# Mutations in a minibinder against an MpsC domain-containing protein

The target is the Na+-translocating membrane potential-generating system MpsC domain-containing protein from Candidatus Epulonipiscium sp.

Target sequence: MKQNKEKLSKIIDEILTYLFSIGATDISVRVQEKEKEFIVHIQSDFALGHEKKIKQMSKFLNVPRQRDMEEYYWNLTGTSHVGKELFVVGIMIDRVEISTEGQQLEIYLYRQK

Starting binder sequence: SVEDLYEKIVKALKNGDPEEAMIAIIEFQAEVAEAIFELDDADEETEELEEEKKDLKKILIEAIELVSKNFPVPPFRTELLEHFLYLLNQVDSN

Predicted structure:
Amino acid sequence: MKQNKEKLSKIIDEILTYLFSIGATDISVRVQEKEKEFIVHIQSDFALGHEKKIKQMSKFLNVPRQRDMEEYYWNLTGTSHVGKELFVVGIMIDRVEISTEGQQLEIYLYRQK
Amino acid sequence: SVEDLYEKIVKALKNGDPEEAMIAIIEFQAEVAEAIFELDDADEETEELEEEKKDLKKILIEAIELVSKNFPVPPFRTELLEHFLYLLNQVDSN
Repeated sequence: MKQNKEKLSKIIDEILTYLFSIGATDISVRVQEKEKEFIVHIQSDFALGHEKKIKQMSKFLNVPRQRDMEEYYWNLTGTSHVGKELFVVGIMIDRVEISTEGQQLEIYLYRQK
Repeated sequence: SVEDLYEKIVKALKNGDPEEAMIAIIEFQAEVAEAIFELDDADEETEELEEEKKDLKKILIEAIELVSKNFPVPPFRTELLEHFLYLLNQVDSN
């Protein structure tokens, strides 16, 4: 069925939750379905003093994807089991690009079908 | 802790519950990734920091051996080992 879109929704939800935890007040999300992949483009502000959390987001979102392991865990994202939900997002995506300028954050996420 | 989650993997394997084991493995890997991040974020290299890296490397190697014995076939072996080796390299590249 369309579990890929459900997984993508959970990925976006976890990232939004994280962005709110660093003081985001204005977030835009654009999802594009391409022939072989989904591209998620996120733009957000963030509050001063969260440099460590942004660095941690970059580290966790850059872990290698684990296609077969995601089947055991993707339904459990958002439960309070470890608090490292971005690591779970990281194993579900193929590539991420994160950049900052001032107090603005831009994220591109790539997930192959 | 990393040690607590390692024991959770062991317990799940002992119970013969592969889904529980897979979940515990992901949780263990996430905890290790956080430990690596905190070690990398430290301001100074100290004897205590080096000992923590050594301990983390040791439990990672033990986890690799445990998972290799219990998941000896692809895709689990390939994907899990690649991710464990990624984490091990992250400890060493500091």

All structures and effects on binding described here are computed, not measured.

## A30R/E79L

For A30R/E79L, the prediction is that binding falls sharply from that of the starting design. Originally, A30 in the binder's second helix lies against target K84 and F87, while E79 in its fourth helix hydrogen-bonds to the backbone of target R67 and D68. The variant cannot be placed reliably, so its contacts are unknown. Arginine may crowd and repel the target lysine, and leucine cannot form side-chain hydrogen bonds, but neither effect is isolated.

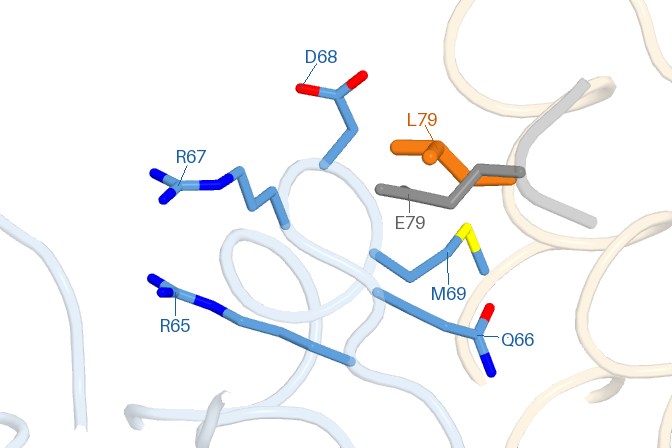
E79L overlaid on the earlier pose near target Q66, R67 and D68, with the old side chain gray, the new one orange and target residues blue. Dashes in these pictures mark polar contacts in a single prediction; the description keeps to bonds found in a majority of the models.

## E31F

The E31F variant is predicted to bind about as tightly as the starting design. Binder E31 forms a salt bridge with target K84, whereas phenylalanine finds no lasting partner. The bridge therefore seems dispensable, as exposed ion pairs often are. The starting design is retained.

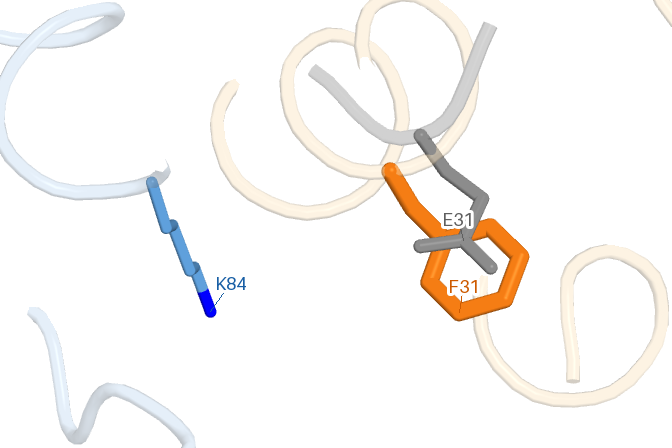
E31F beside target K84.

## E79W/H83W

With E79W/H83W, the binder is expected to become much weaker. Binder H83 ordinarily nestles against target V63, P64 and F87, hydrogen-bonding to Q66 and the P64 backbone, with binder E79 further along the same loop. The variant has no dependable pose. Two tryptophans may be more than this loop can accommodate, although their separate effects are unknown.

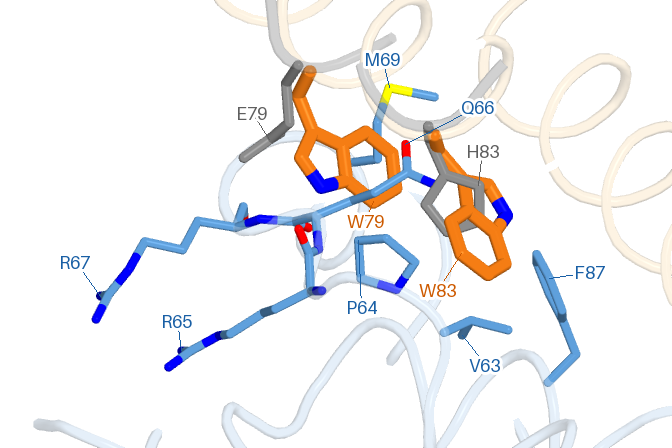
H83W and E79W overlaid on the earlier pose near target V63, P64, Q66 and R67.

## Y86W

Predicted binding by the Y86W variant surpasses that of the starting design. Like the tyrosine it replaces, this tryptophan in the binder's fourth helix rests on target V63 and P64, and its larger ring plausibly covers more of their nonpolar surface. Elsewhere, binder E34 reaches target F60 and binder D41 pairs with target K59. Y86W is carried forward.

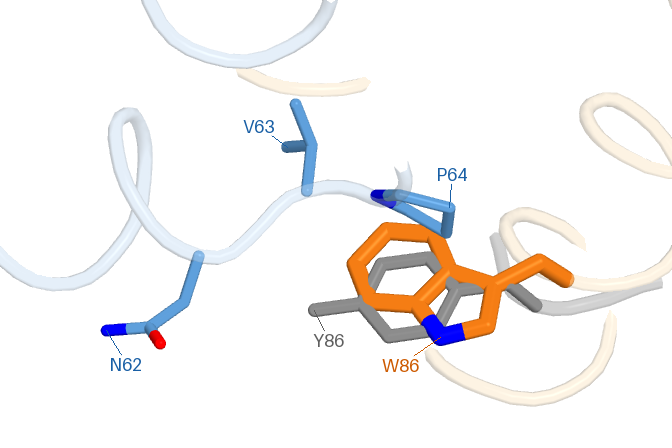
Y86W with target N62, V63 and P64.

## E27I/E79K

The computed verdict on E27I/E79K is a large loss against the best design so far. Binder position 27, previously without a stable partner, now touches target H81. Binder K79 replaces a like-charge approach to target D68 with a salt bridge, but gives up hydrogen bonds to the loop backbone from R67 to M69. Binder Q29 also loses its bond to target Q66. These losses may outweigh the better charge match, though the pair does not reveal which mutation is responsible.

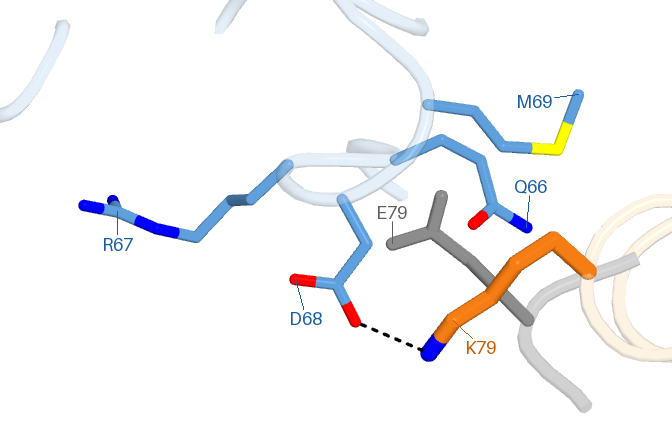
E79K with target Q66, R67, D68 and M69.

## D41N

For D41N, the prediction is that binding rises. Late in the binder's second helix, a salt bridge to target K59 gives way to a hydrogen bond with target Q56, a natural partner for a neutral amide. The binder also shifts: its I23 and I26 meet target Y72, and its Q29 bonds to target Y73 instead of Q66. The benefit may come from this new seating as much as from the asparagine itself. D41N joins Y86W in the best design so far.

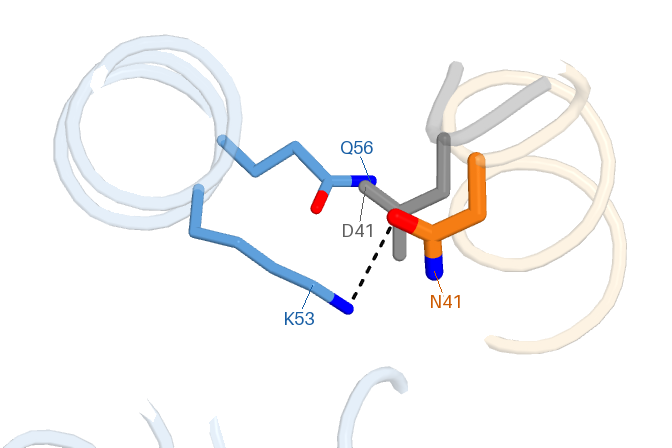
D41N near target K53 and Q56, with the old binder overlaid on the new pose.

## Q29V/E34H

The Q29V/E34H variant is predicted to bind less tightly than the best design so far. Binder V29 touches target Y73 and F87 but cannot keep the glutamine's hydrogen bond to Y73. Binder E34 lies against target H81 and K84 and bonds to the backbone of G83 and K84; histidine keeps the bond to G83 but loses K84. Either missing hydrogen bond could contribute.

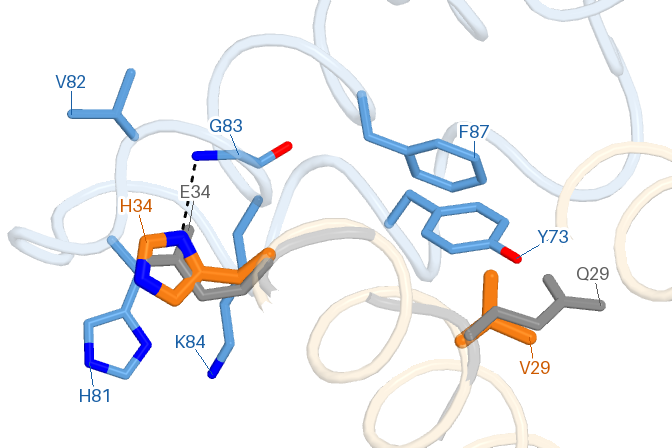
E34H and Q29V with target Y73, H81, G83, K84 and F87.

## M22L/E34L

With M22L/E34L, the binder is expected to become far weaker. Leucine at binder position 22 keeps the methionine's contacts with target M69 and Y72. Binder L34, unable to hydrogen-bond through its side chain, leaves the target's G83 and K84 backbone for F60. The pose shifts, separating binder I23 and I26 from target Y72. The contacts point toward position 34, without isolating it.

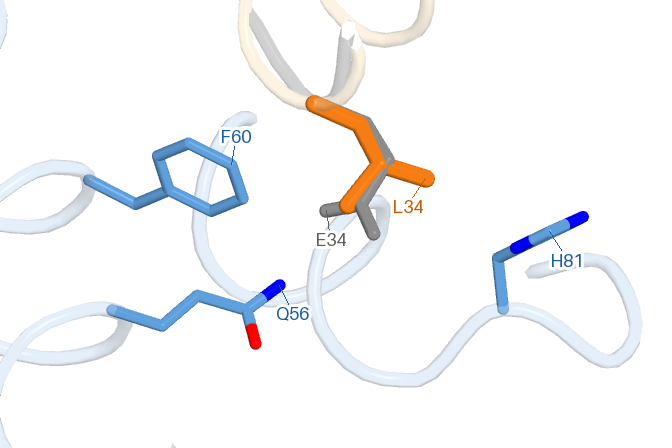
E34L near target Q56, F60 and H81, with the old binder overlaid on the new pose.

## E27W/A42E

Predicted binding by the E27W/A42E variant trails that of the best design so far. Binder E27 only grazes target L76, whereas tryptophan spreads across L76, H81, K84 and V88. In a binder loop, position 42 loses its backbone hydrogen bond to target K52. The pose moves, and binder E19, I23 and I26 all leave target Y72, so the added surface may come at the expense of existing contacts.

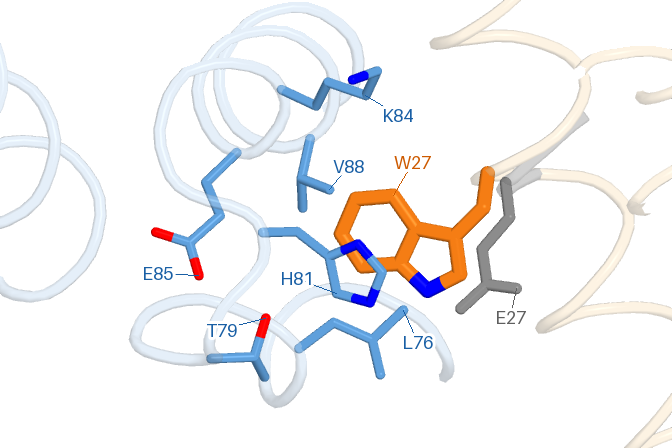
E27W near target L76, H81, K84 and V88, with the old binder overlaid on the new pose.

## F37L

The computed verdict on F37L is a loss. From the binder's second helix, F37 occupies a pocket formed by target Y18, Q56, F60, V82, G83 and L86. Leucine no longer reaches Y18 or L86, and the backbone hydrogen bond to target Q56 disappears. The smaller side chain probably leaves the pocket underfilled.

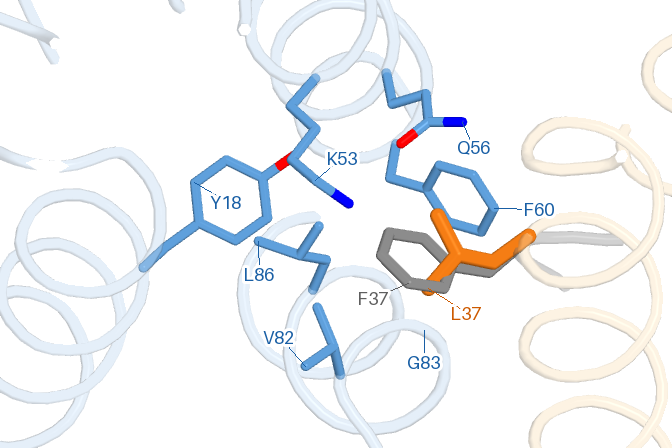
F37L with target Y18, Q56, F60, V82, G83 and L86.

## E27N/E34L

For E27N/E34L, the prediction is that binding drops steeply. Binder N27 has no steady partner, little different from the glutamate that skims target L76. Binder L34 again abandons the target's G83 and K84 backbone for F60, and the binder's I23 and I26 again slip off target Y72. The same pattern alongside two different mutations strengthens the inference that leucine is unsuitable at position 34.

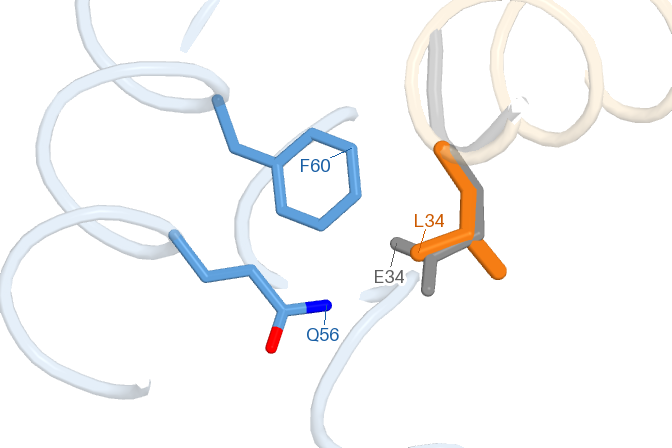
E34L near target Q56 and F60, with the old binder overlaid on the new pose.

## N41P

The N41P variant is predicted to bind less tightly than the best design so far. Proline loses the hydrogen bond to target Q56 and makes no stable contact in its place. Lacking a backbone NH, it may also distort the binder's helix. The pose shifts, drawing binder I26 away from target Y72 and L76.

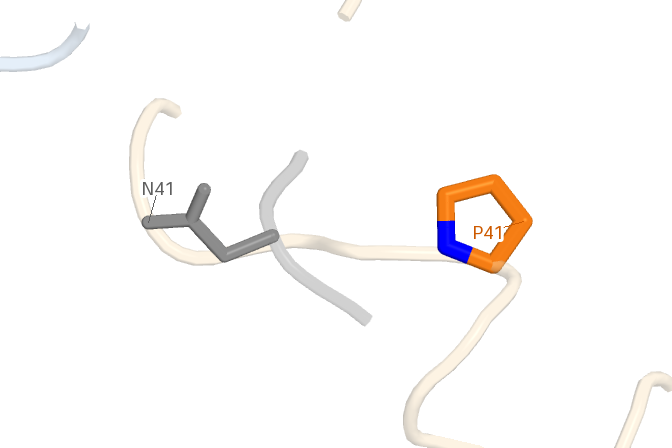
N41P with the old binder overlaid on the new pose and no target residue close enough to be drawn.

## I26V/E34Q

With I26V/E34Q, the binder is expected to become stronger. Binder V26 retains the isoleucine's contacts with target Y72, Y73 and L76. Binder Q34 stays against target H81 and K84 and, unlike histidine or leucine, preserves the bonds to the backbone of both G83 and K84. The unchanged partners do not explain the gain, and neither mutation can be credited alone. Both are carried forward with D41N and Y86W.

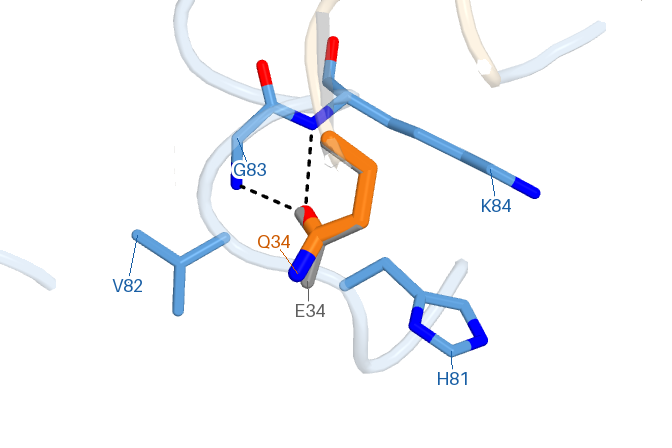
E34Q with target H81, V82, G83 and K84.

## L87V

Predicted binding by the L87V variant falls far below that of the best design so far. In the binder's fourth helix, both leucine and valine touch target F87, while binder S93 loses its hydrogen bond to target K59. These modest changes hardly account for so large an effect. Valine is shorter and less favorable in helices, so it may loosen the packing or the helix itself.

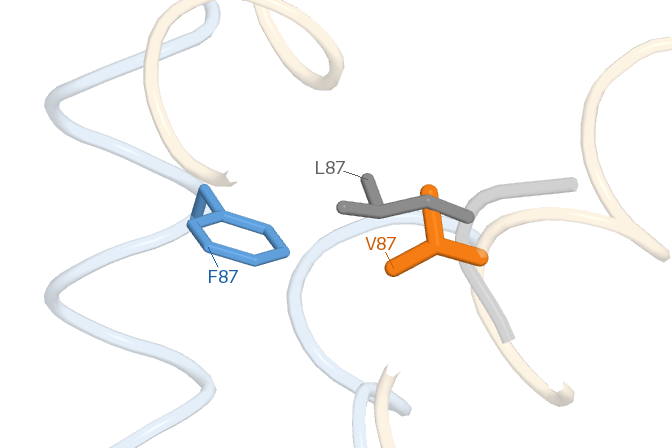
L87V beside target F87.

## Q90A

The computed verdict on Q90A is neutral. Toward the end of the binder's fourth helix, alanine loses the glutamine's packing against target K59 but keeps the backbone hydrogen bond to it. The side chain apparently adds little, and the mutation is not kept.

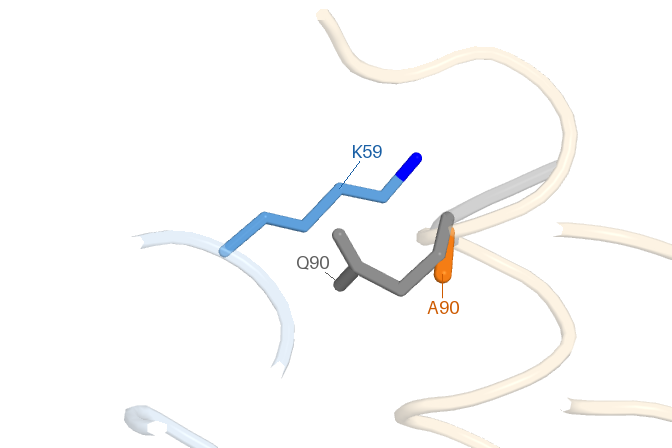
Q90A beside target K59.

## M22L/F76K

For M22L/F76K, the prediction is that binding stays about level. Binder L22 still meets target M69 and Y72, and binder K76 touches target M69 as the phenylalanine does, presumably through its aliphatic stem. Both positions seem tolerant, which further implicates E34L in the earlier M22L/E34L result. Neither mutation is kept.

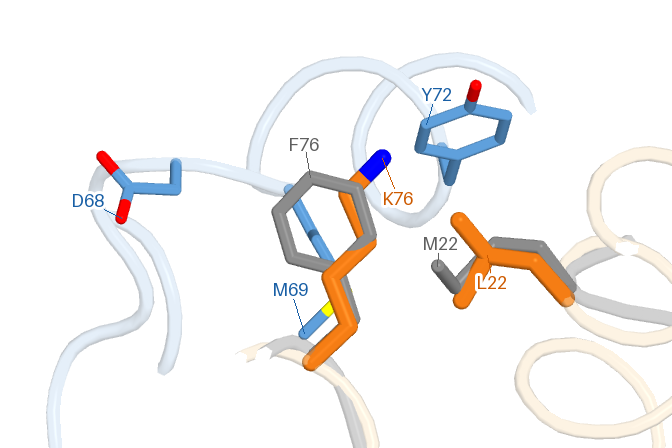
M22L and F76K with target D68, M69 and Y72.

## E79K

The E79K variant is predicted to bind about as tightly as the best design so far. Lysine gains a salt bridge with target D68 but loses the hydrogen bond to target Q66 and the contact with M69, and these changes may cancel. E79K is not kept. The large loss with E27I/E79K could thus reflect E27I or the earlier pose, in which binder E79 bonds to the target's loop backbone.

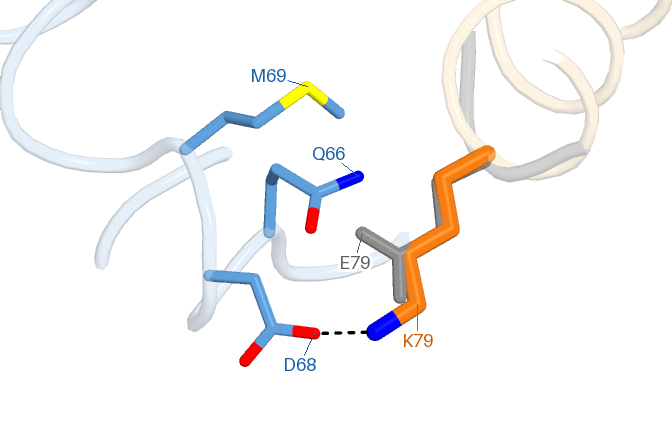
E79K with target Q66, D68 and M69.

## The best design overall

The best design carries I26V/E34Q/D41N/Y86W. It has a confidently modelled interface and is predicted to bind far better than the starting design.

Final binder sequence: SVEDLYEKIVKALKNGDPEEAMIAIVEFQAEVAQAIFELDNADEETEELEEEKKDLKKILIEAIELVSKNFPVPPFRTELLEHFLWLLNQVDSN

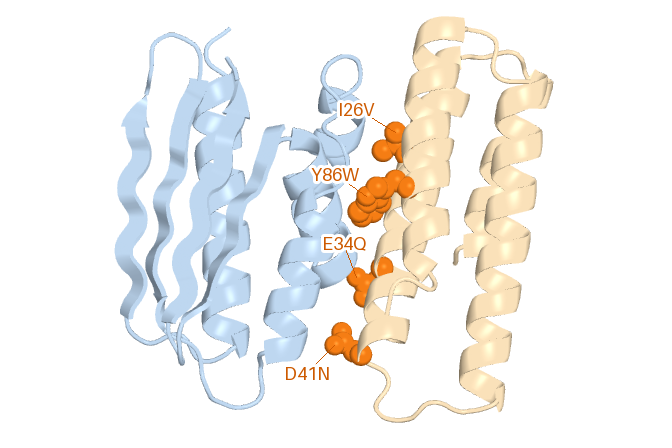
The whole final complex, with the target pale blue, the binder pale orange and the side chains that differ from the start shown as orange spheres.

## What the target wants from a binder

The predictions favor large nonpolar side chains at three binder positions: phenylalanine at 37 in the pocket around target Y18, F60 and V82; tryptophan at 86 over target V63 and P64; and leucine at 87 against target F87. Binder positions 22, 23 and 26 provide moderately sized nonpolar groups around target Y72, a contact that erodes in several weaker designs.

Polar groups appear to set the pose. The favored arrangement has binder Q34 bonding to the backbone of target G83 and K84, N41 to target Q56, Q29 to target Y73, and H83 to the backbone of target P64. Charge pairing seems less important: removing the salt bridge at binder position 31, or adding one at 79 in the final pose, changes little. Binder positions 76 and 90 also appear permissive.

The predictions argue against shrinking binder F37 or L87 and against proline at 41. With less certainty, because these mutations occur only in pairs, they also disfavor leucine or histidine at 34, valine at 29, arginine at 30, replacement of E27, and added bulk at 79 and 83 along the target's P64 to M69 loop.